# Ranking minibinder variants against a Nocardioides DUF6752 protein

The target is a DUF6752 domain-containing protein from Nocardioides.

Target sequence: MASGNAKDFARRVRGLVEDRVRGSKAYESTLRARVQRLEEELEADRQLHRKVAELSDVVAELLIPIQDRDDAKVNEVLSRYRKTI

Starting binder: QAELIRTYRRLISNINMAIAVFEKALAEELAKNGKSKQSKHLEDFVDFLKDQLISSKEDLKYLLKRAARTSGEAAAKALLSQFHN

Here is the predicted structure of the unmutated complex.
Amino acid sequence: MASGNAKDFARRVRGLVEDRVRGSKAYESTLRARVQRLEEELEADRQLHRKVAELSDVVAELLIPIQDRDDAKVNEVLSRYRKTI
Amino acid sequence: QAELIRTYRRLISNINMAIAVFEKALAEELAKNGKSKQSKHLEDFVDFLKDQLISSKEDLKYLLKRAARTSGEAAAKALLSQFHN
Repeated sequence: MASGNAKDFARRVRGLVEDRVRGSKAYESTLRARVQRLEEELEADRQLHRKVAELSDVVAELLIPIQDRDDAKVNEVLSRYRKTI
Repeated sequence: QAELIRTYRRLISNINMAIAVFEKALAEELAKNGKSKQSKHLEDFVDFLKDQLISSKEDLKYLLKRAARTSGEAAAKALLSQFHN
């Protein structure tokens, strides 16, 4: 009775310690993955902000000369966009 | 993130508008002069805008998928914090 209870207690304590260590490693690995993902998302955001700003400017500039039928101006705007992209 | 999504939605709307303007101009040129240097330029502009529309829709899809993952993760984290505090 007492010997069996001591083995059961020791086994339960060992299991709790092993679970805590596994939880700490899993938490640390999750933090590393979250940091890497955030860094990748920040870089993607920088690229997408640049693209949307440049393309929005090109589209807005194209709408004006098309209404005026100014082909030379349209070609100029497109040439600038293609060089920056 | 919400700002970038809104900007991309606005960009896509503007690209669709520009395509409609260029397609109307192309149809008018073809009816008046047939295939010409001008109609080729208009076709190229429409093709360029359609390519950018596809690319911008893919960018928006990426942003929306990322936002959905981030919102689910944030909600899960808040719920877990509620039970641990």

All structures and outcomes here come from computational predictions assessed at the binding interface, not from measurements.

Round 1. Changing the binder's glutamine 38 to lysine, in helix 2, leaves the ranking about level with the starting design, our first baseline. A hydrogen bond to target Asp71 becomes a salt bridge with some packing, but pairing the charges brings no evident advantage.

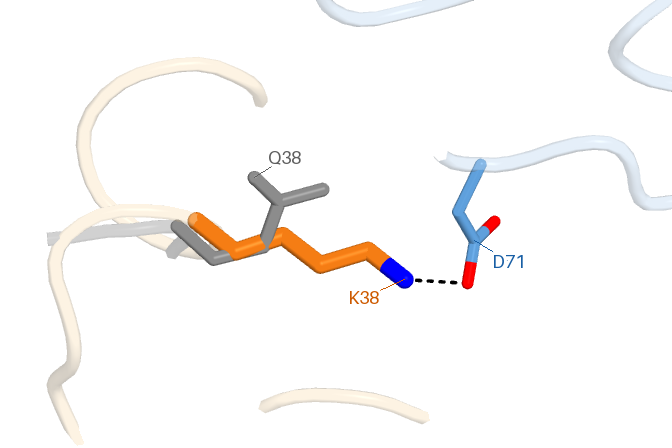
Glutamine 38 to lysine beside target Asp71, with the old side chain in gray, the new one in orange and target residues in blue. In every panel, a dashed line is a polar contact in that particular model; the discussion ignores those that don't recur across predictions.

Round 2. Leucine 49 to valine and glutamate 73 to glutamine, both in helix 2, make little difference. Leu49 only grazes target Val59 and Leu62, as Glu73 does target Arg34. Neither replacement holds a steady contact, but there was probably little to lose.

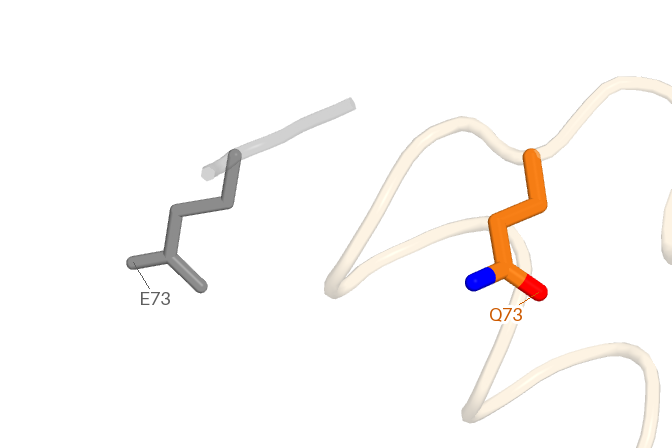
Glutamate 73 to glutamine, with no target residue near enough to draw.

Round 3. Glutamate 73 to leucine also ranks alongside the baseline. The faint contact with target Arg34 disappears, suggesting that this design does not depend on the negative charge.

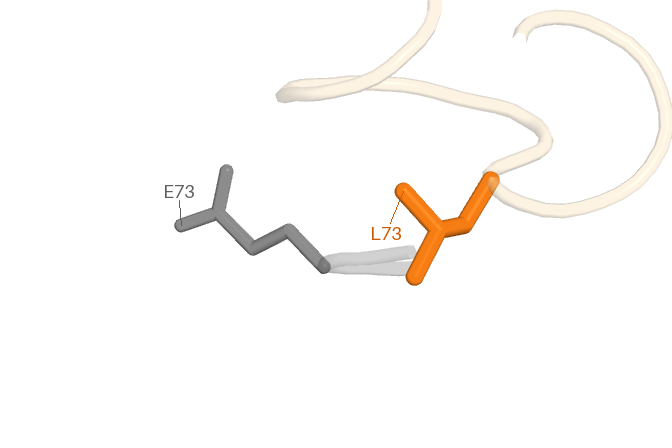
Glutamate 73 to leucine, with no target residue in range.

Round 4. Aspartate 59 to tryptophan, in helix 2, is predicted to impair binding. Asp59 rests against target Leu48 and forms a salt bridge with target Lys51, whereas the variant cannot be placed reliably. The large, neutral ring gives up the charge pair and may also crowd the site.

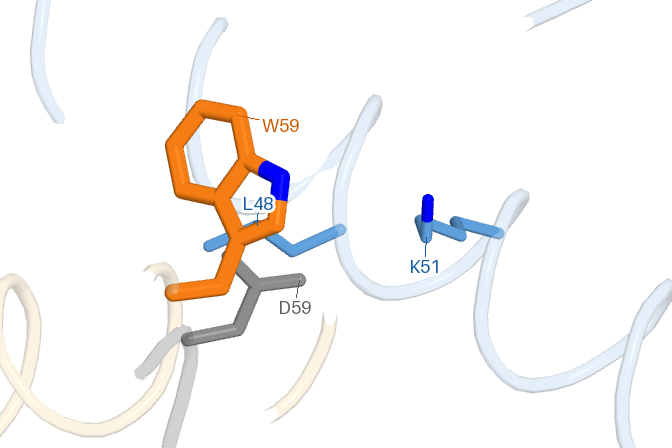
Aspartate 59 to tryptophan near target Leu48 and Lys51.

Round 5. With serine 55 to threonine and glutamate 73 to aspartate, the ranking holds steady. Threonine keeps a hydroxyl on helix 2, and with it the hydrogen bond to target Lys51. Asp73 finds no lasting partner.

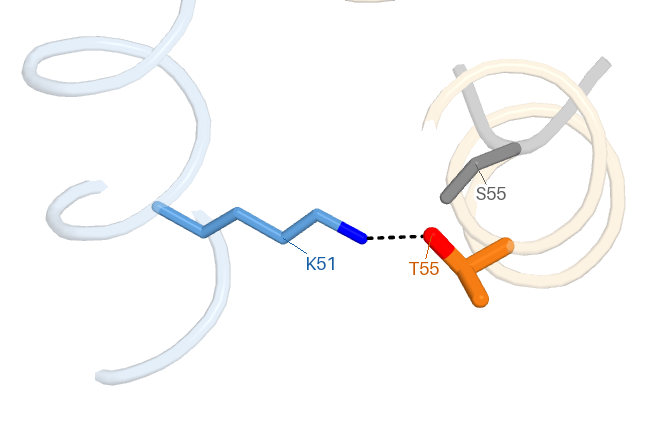
Serine 55 to threonine beside target Lys51.

Round 6. Phenylalanine 45 to tryptophan and phenylalanine 48 to tyrosine, neighbors on helix 2, have no clear net effect. Trp45 keeps target Leu78 and adds Tyr81, while binder position 48 loses Tyr81 and only brushes target Leu55. The gain and loss may cancel.

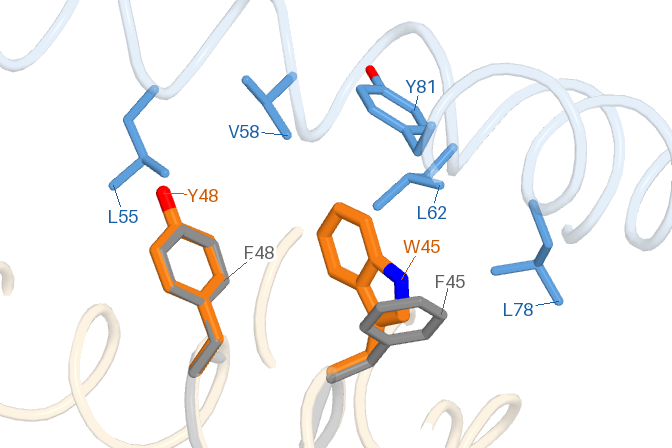
Phenylalanine 45 to tryptophan and phenylalanine 48 to tyrosine among target Leu55, Leu78 and Tyr81.

Round 7. Glutamine 38 to arginine with aspartate 59 to lysine ranks lower. The original residues pair with target Asp71 and Lys51, respectively, and the variant's placement is uncertain. Since position 38 accepts a positive charge in round 1, repulsion between Lys59 and target Lys51 is a plausible, though not isolated, cause.

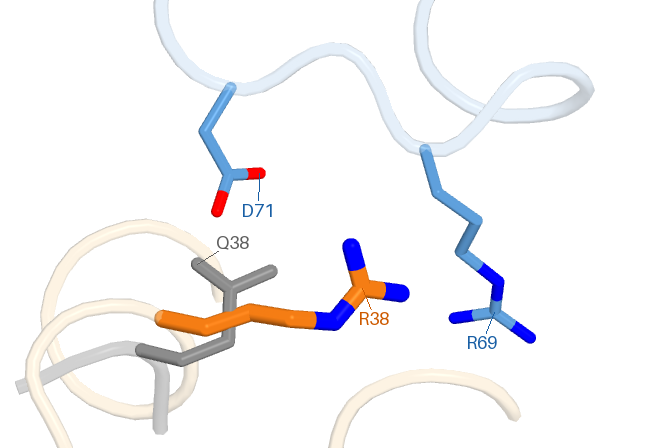
Glutamine 38 to arginine, overlaid on the earlier pose near target Arg69 and Asp71.

Round 8. Combining glutamine 38 to aspartate with leucine 63 to isoleucine is predicted to impair binding, and yields no dependable model of the complex. Asp38 could repel target Asp71, while isoleucine's branching could disturb helix 2's fit against target Leu48. Either might be responsible.

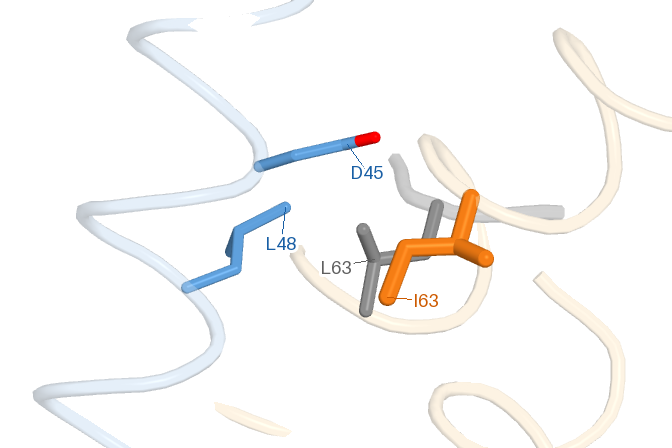
Leucine 63 to isoleucine near target Asp45 and Leu48.

Round 9. Valine 21 to isoleucine, in helix 1, scarcely moves the ranking, so the starting design remains the baseline. Both side chains lie against target Ile66, and the extra carbon appears to add little.

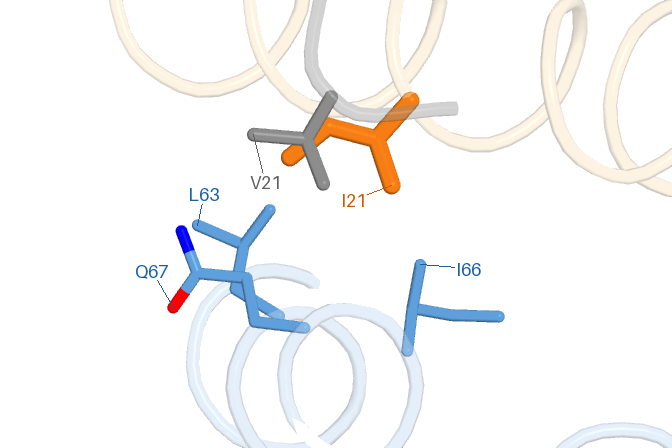
Valine 21 to isoleucine beside target Leu63, Ile66 and Gln67.

Round 10. Threonine 7 to arginine, in helix 1, ranks higher and becomes the baseline. Arginine, whose long stem can cover a nonpolar surface, touches target Val52 just as threonine does, so the local contacts do not explain the gain. Elsewhere, binder Phe48 meets target Ile85, and binder Arg69 forms a salt bridge with target Glu41.

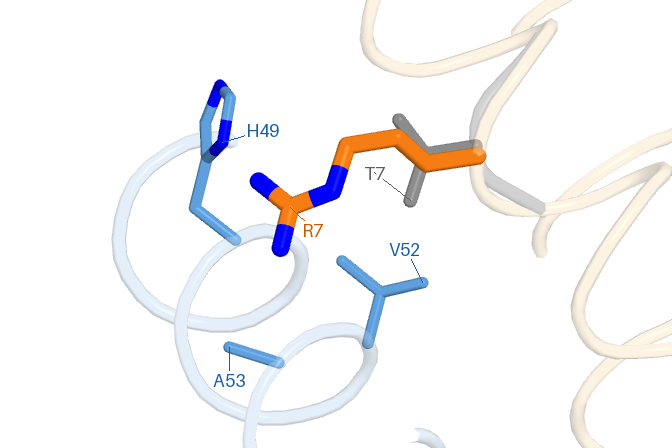
Threonine 7 to arginine near target His49, Val52 and Ala53.

Round 11. Leucine 11 to serine with glutamate 28 to tyrosine, both in helix 1, ranks far lower, with no reliable docking. In the baseline, Leu11 nestles among target Val52, Leu55 and Ser56, while Glu28 has no steady partner. A small polar serine probably leaves that largely hydrophobic patch unfilled, though Tyr28 may contribute.

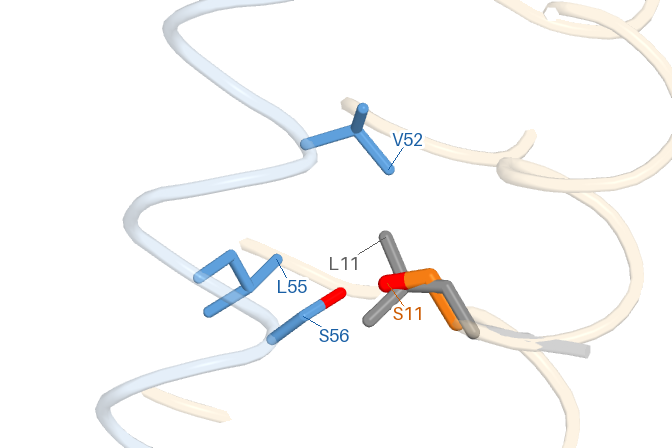
Leucine 11 to serine among target Val52, Leu55 and Ser56.

Round 12. Glutamine 38 to histidine plus glutamine 52 to methionine is predicted to impair binding severely. In the baseline, Gln38 now only skims target Asn75, and Gln52, midway along helix 2, leans on target Leu55. The variant has no trustworthy placement, so contacts cannot reveal the cause.

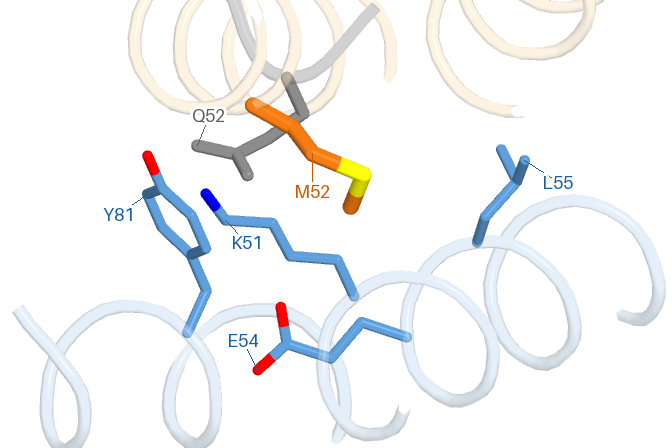
Glutamine 52 to methionine near target Lys51, Glu54, Leu55 and Tyr81.

Round 13. Arginine 7 to lysine and glutamine 52 to valine roughly match the baseline and are not kept. Lys7 preserves the contact with target Val52, and the new valine preserves that with target Leu55. Lost polarity at binder position 52 therefore seems insufficient to explain round 12.

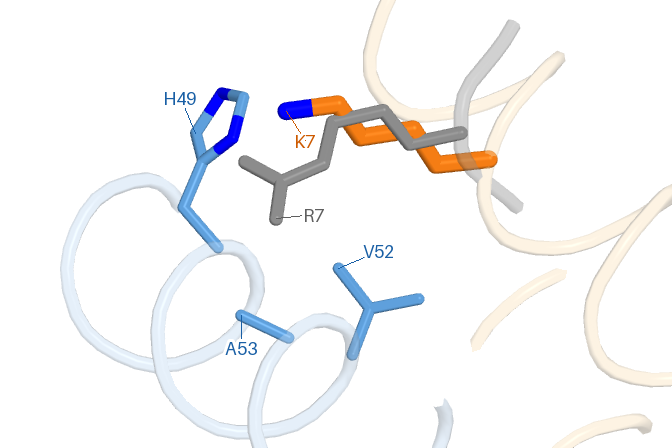
Arginine 7 to lysine near target His49, Val52 and Ala53.

Round 14. With leucine 11 to methionine and leucine 63 to valine, the design ranks lower. Met11 retains target Val52 and Leu55 but loses Ser56, and the shorter Val63 hardly reaches target Leu48. Binder Tyr62 also leaves target Ala44. Both substitutions stay hydrophobic, suggesting that shape matters at one or both sites.

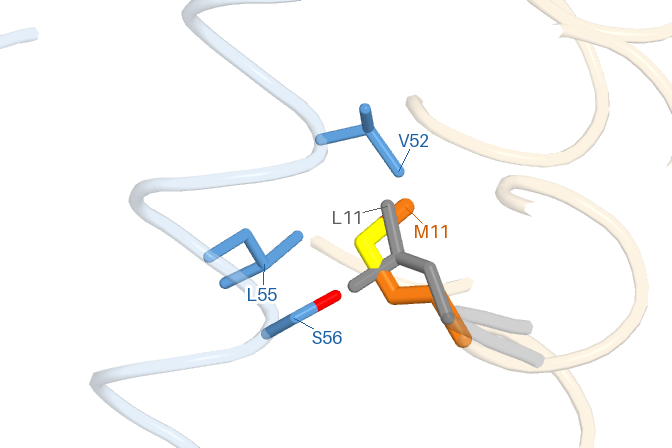
Leucine 11 to methionine among target Val52, Leu55 and Ser56.

Round 15. Valine 21 to methionine and histidine 41 to glutamine leave the ranking essentially unchanged. Met21 reaches target Gln67 as well as Ile66, and helix 2's position 41 trades a glancing contact with target Arg82 for a hydrogen bond to Asn75. Losses elsewhere, including binder Ala18 against target Leu63, may offset these additions.

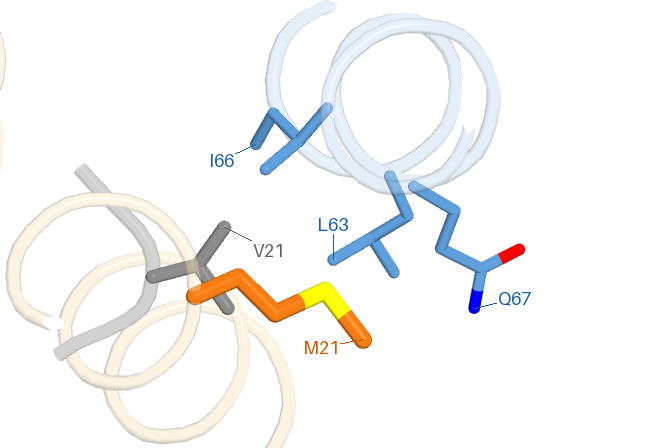
Valine 21 to methionine beside target Leu63, Ile66 and Gln67.

Round 16. Tyrosine 8 to arginine with glutamate 28 to lysine ranks far lower and gives no convincing complex. Tyr8, in helix 1, covers target Leu48 and Val52 and hydrogen-bonds to the Leu48 backbone. With Glu28 unengaged, replacing that ring with a charge is the likelier cause, although neither substitution is tested alone.

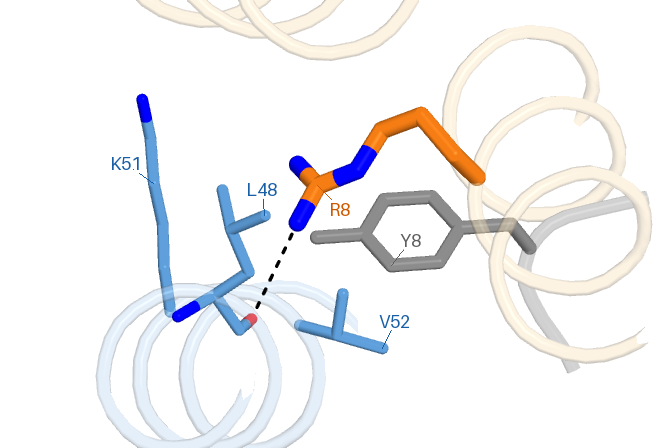
Tyrosine 8 to arginine near target Leu48, Lys51 and Val52.

Round 17. Phenylalanine 22 to tyrosine and threonine 70 to histidine are predicted to improve binding, and both join the baseline. Phe22, in helix 1, lies against target Leu62 and Ile66. Tyrosine keeps Leu62, exchanges Ile66 for target Arg69, and adds hydrogen bonds to that arginine and the Leu62 backbone. On helix 2, the previously unengaged position 70 now hydrogen-bonds to target Glu41. New polar contacts at either end of the interface could explain the gain.

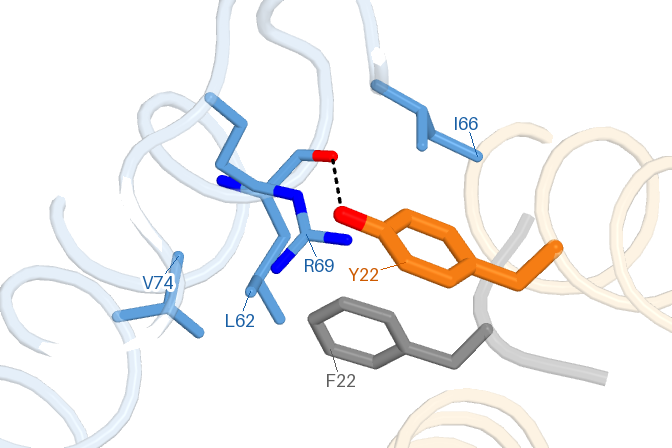
Phenylalanine 22 to tyrosine among target Leu62, Ile66, Arg69 and Val74.

Round 18. Tyrosine 22 to asparagine with phenylalanine 45 to isoleucine ranks higher, and both are kept. Asparagine's small amide preserves both hydrogen bonds without the ring's packing. Ile45 retains target Val74 and Leu78 and adds Leu62, while binder Ile15 and Leu42 gain contacts with target Val59 and Ile66, respectively. Together, the smaller side chains may let the helices settle more snugly.

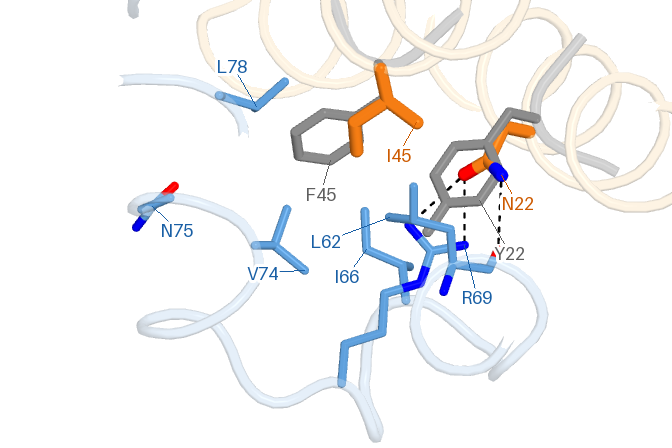
Tyrosine 22 to asparagine and phenylalanine 45 to isoleucine among target Leu62, Arg69, Val74 and Leu78.

The round 18 design is the best overall and ranks far higher than the start. It carries threonine 7 to arginine, phenylalanine 22 to asparagine, phenylalanine 45 to isoleucine and threonine 70 to histidine.

Final binder: QAELIRRYRRLISNINMAIAVNEKALAEELAKNGKSKQSKHLEDIVDFLKDQLISSKEDLKYLLKRAARHSGEAAAKALLSQFHN

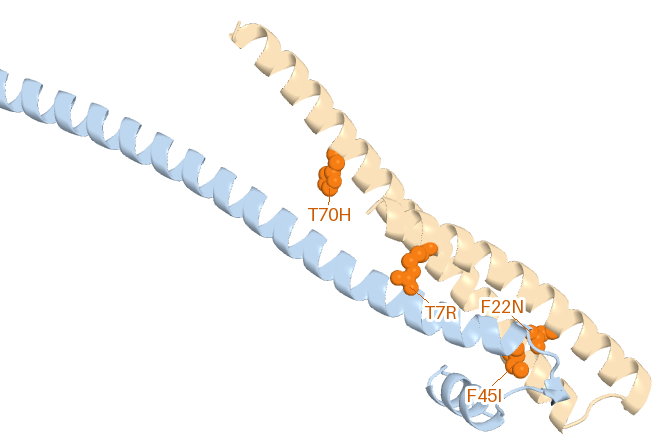
The final complex, with the target in pale blue, the binder in pale orange and side chains that differ from the start as orange spheres.

For this target, the predictions favor a well-fitted hydrophobic face along its Leu48, Val52, Leu55, Leu62 and Leu78. The binder supplies this with aromatic rings at positions 8 and 48, leucines at 11 and 63, and isoleucine at 45. At position 7, a long, positively charged side chain is preferred to threonine.

Around that face, the predictions favor matched polar partners: aspartate at 59 and a hydroxyl at 55 for target Lys51, and a hydrogen-bonding residue at 22 for target Arg69 and the Leu62 backbone. In the final model, binder Arg66, Arg69 and His70 meet the acidic patch formed by target Glu41 and Asp45.

The predictions argue against a bulky or positive residue at binder position 59. With less certainty, because the substitutions come in pairs, they also disfavor a charge at 8 and replacing the leucines at 11 and 63. Positions 21 and 73 tolerate the alternatives tried without benefiting, a reminder that an added contact need not mean a higher-ranked design.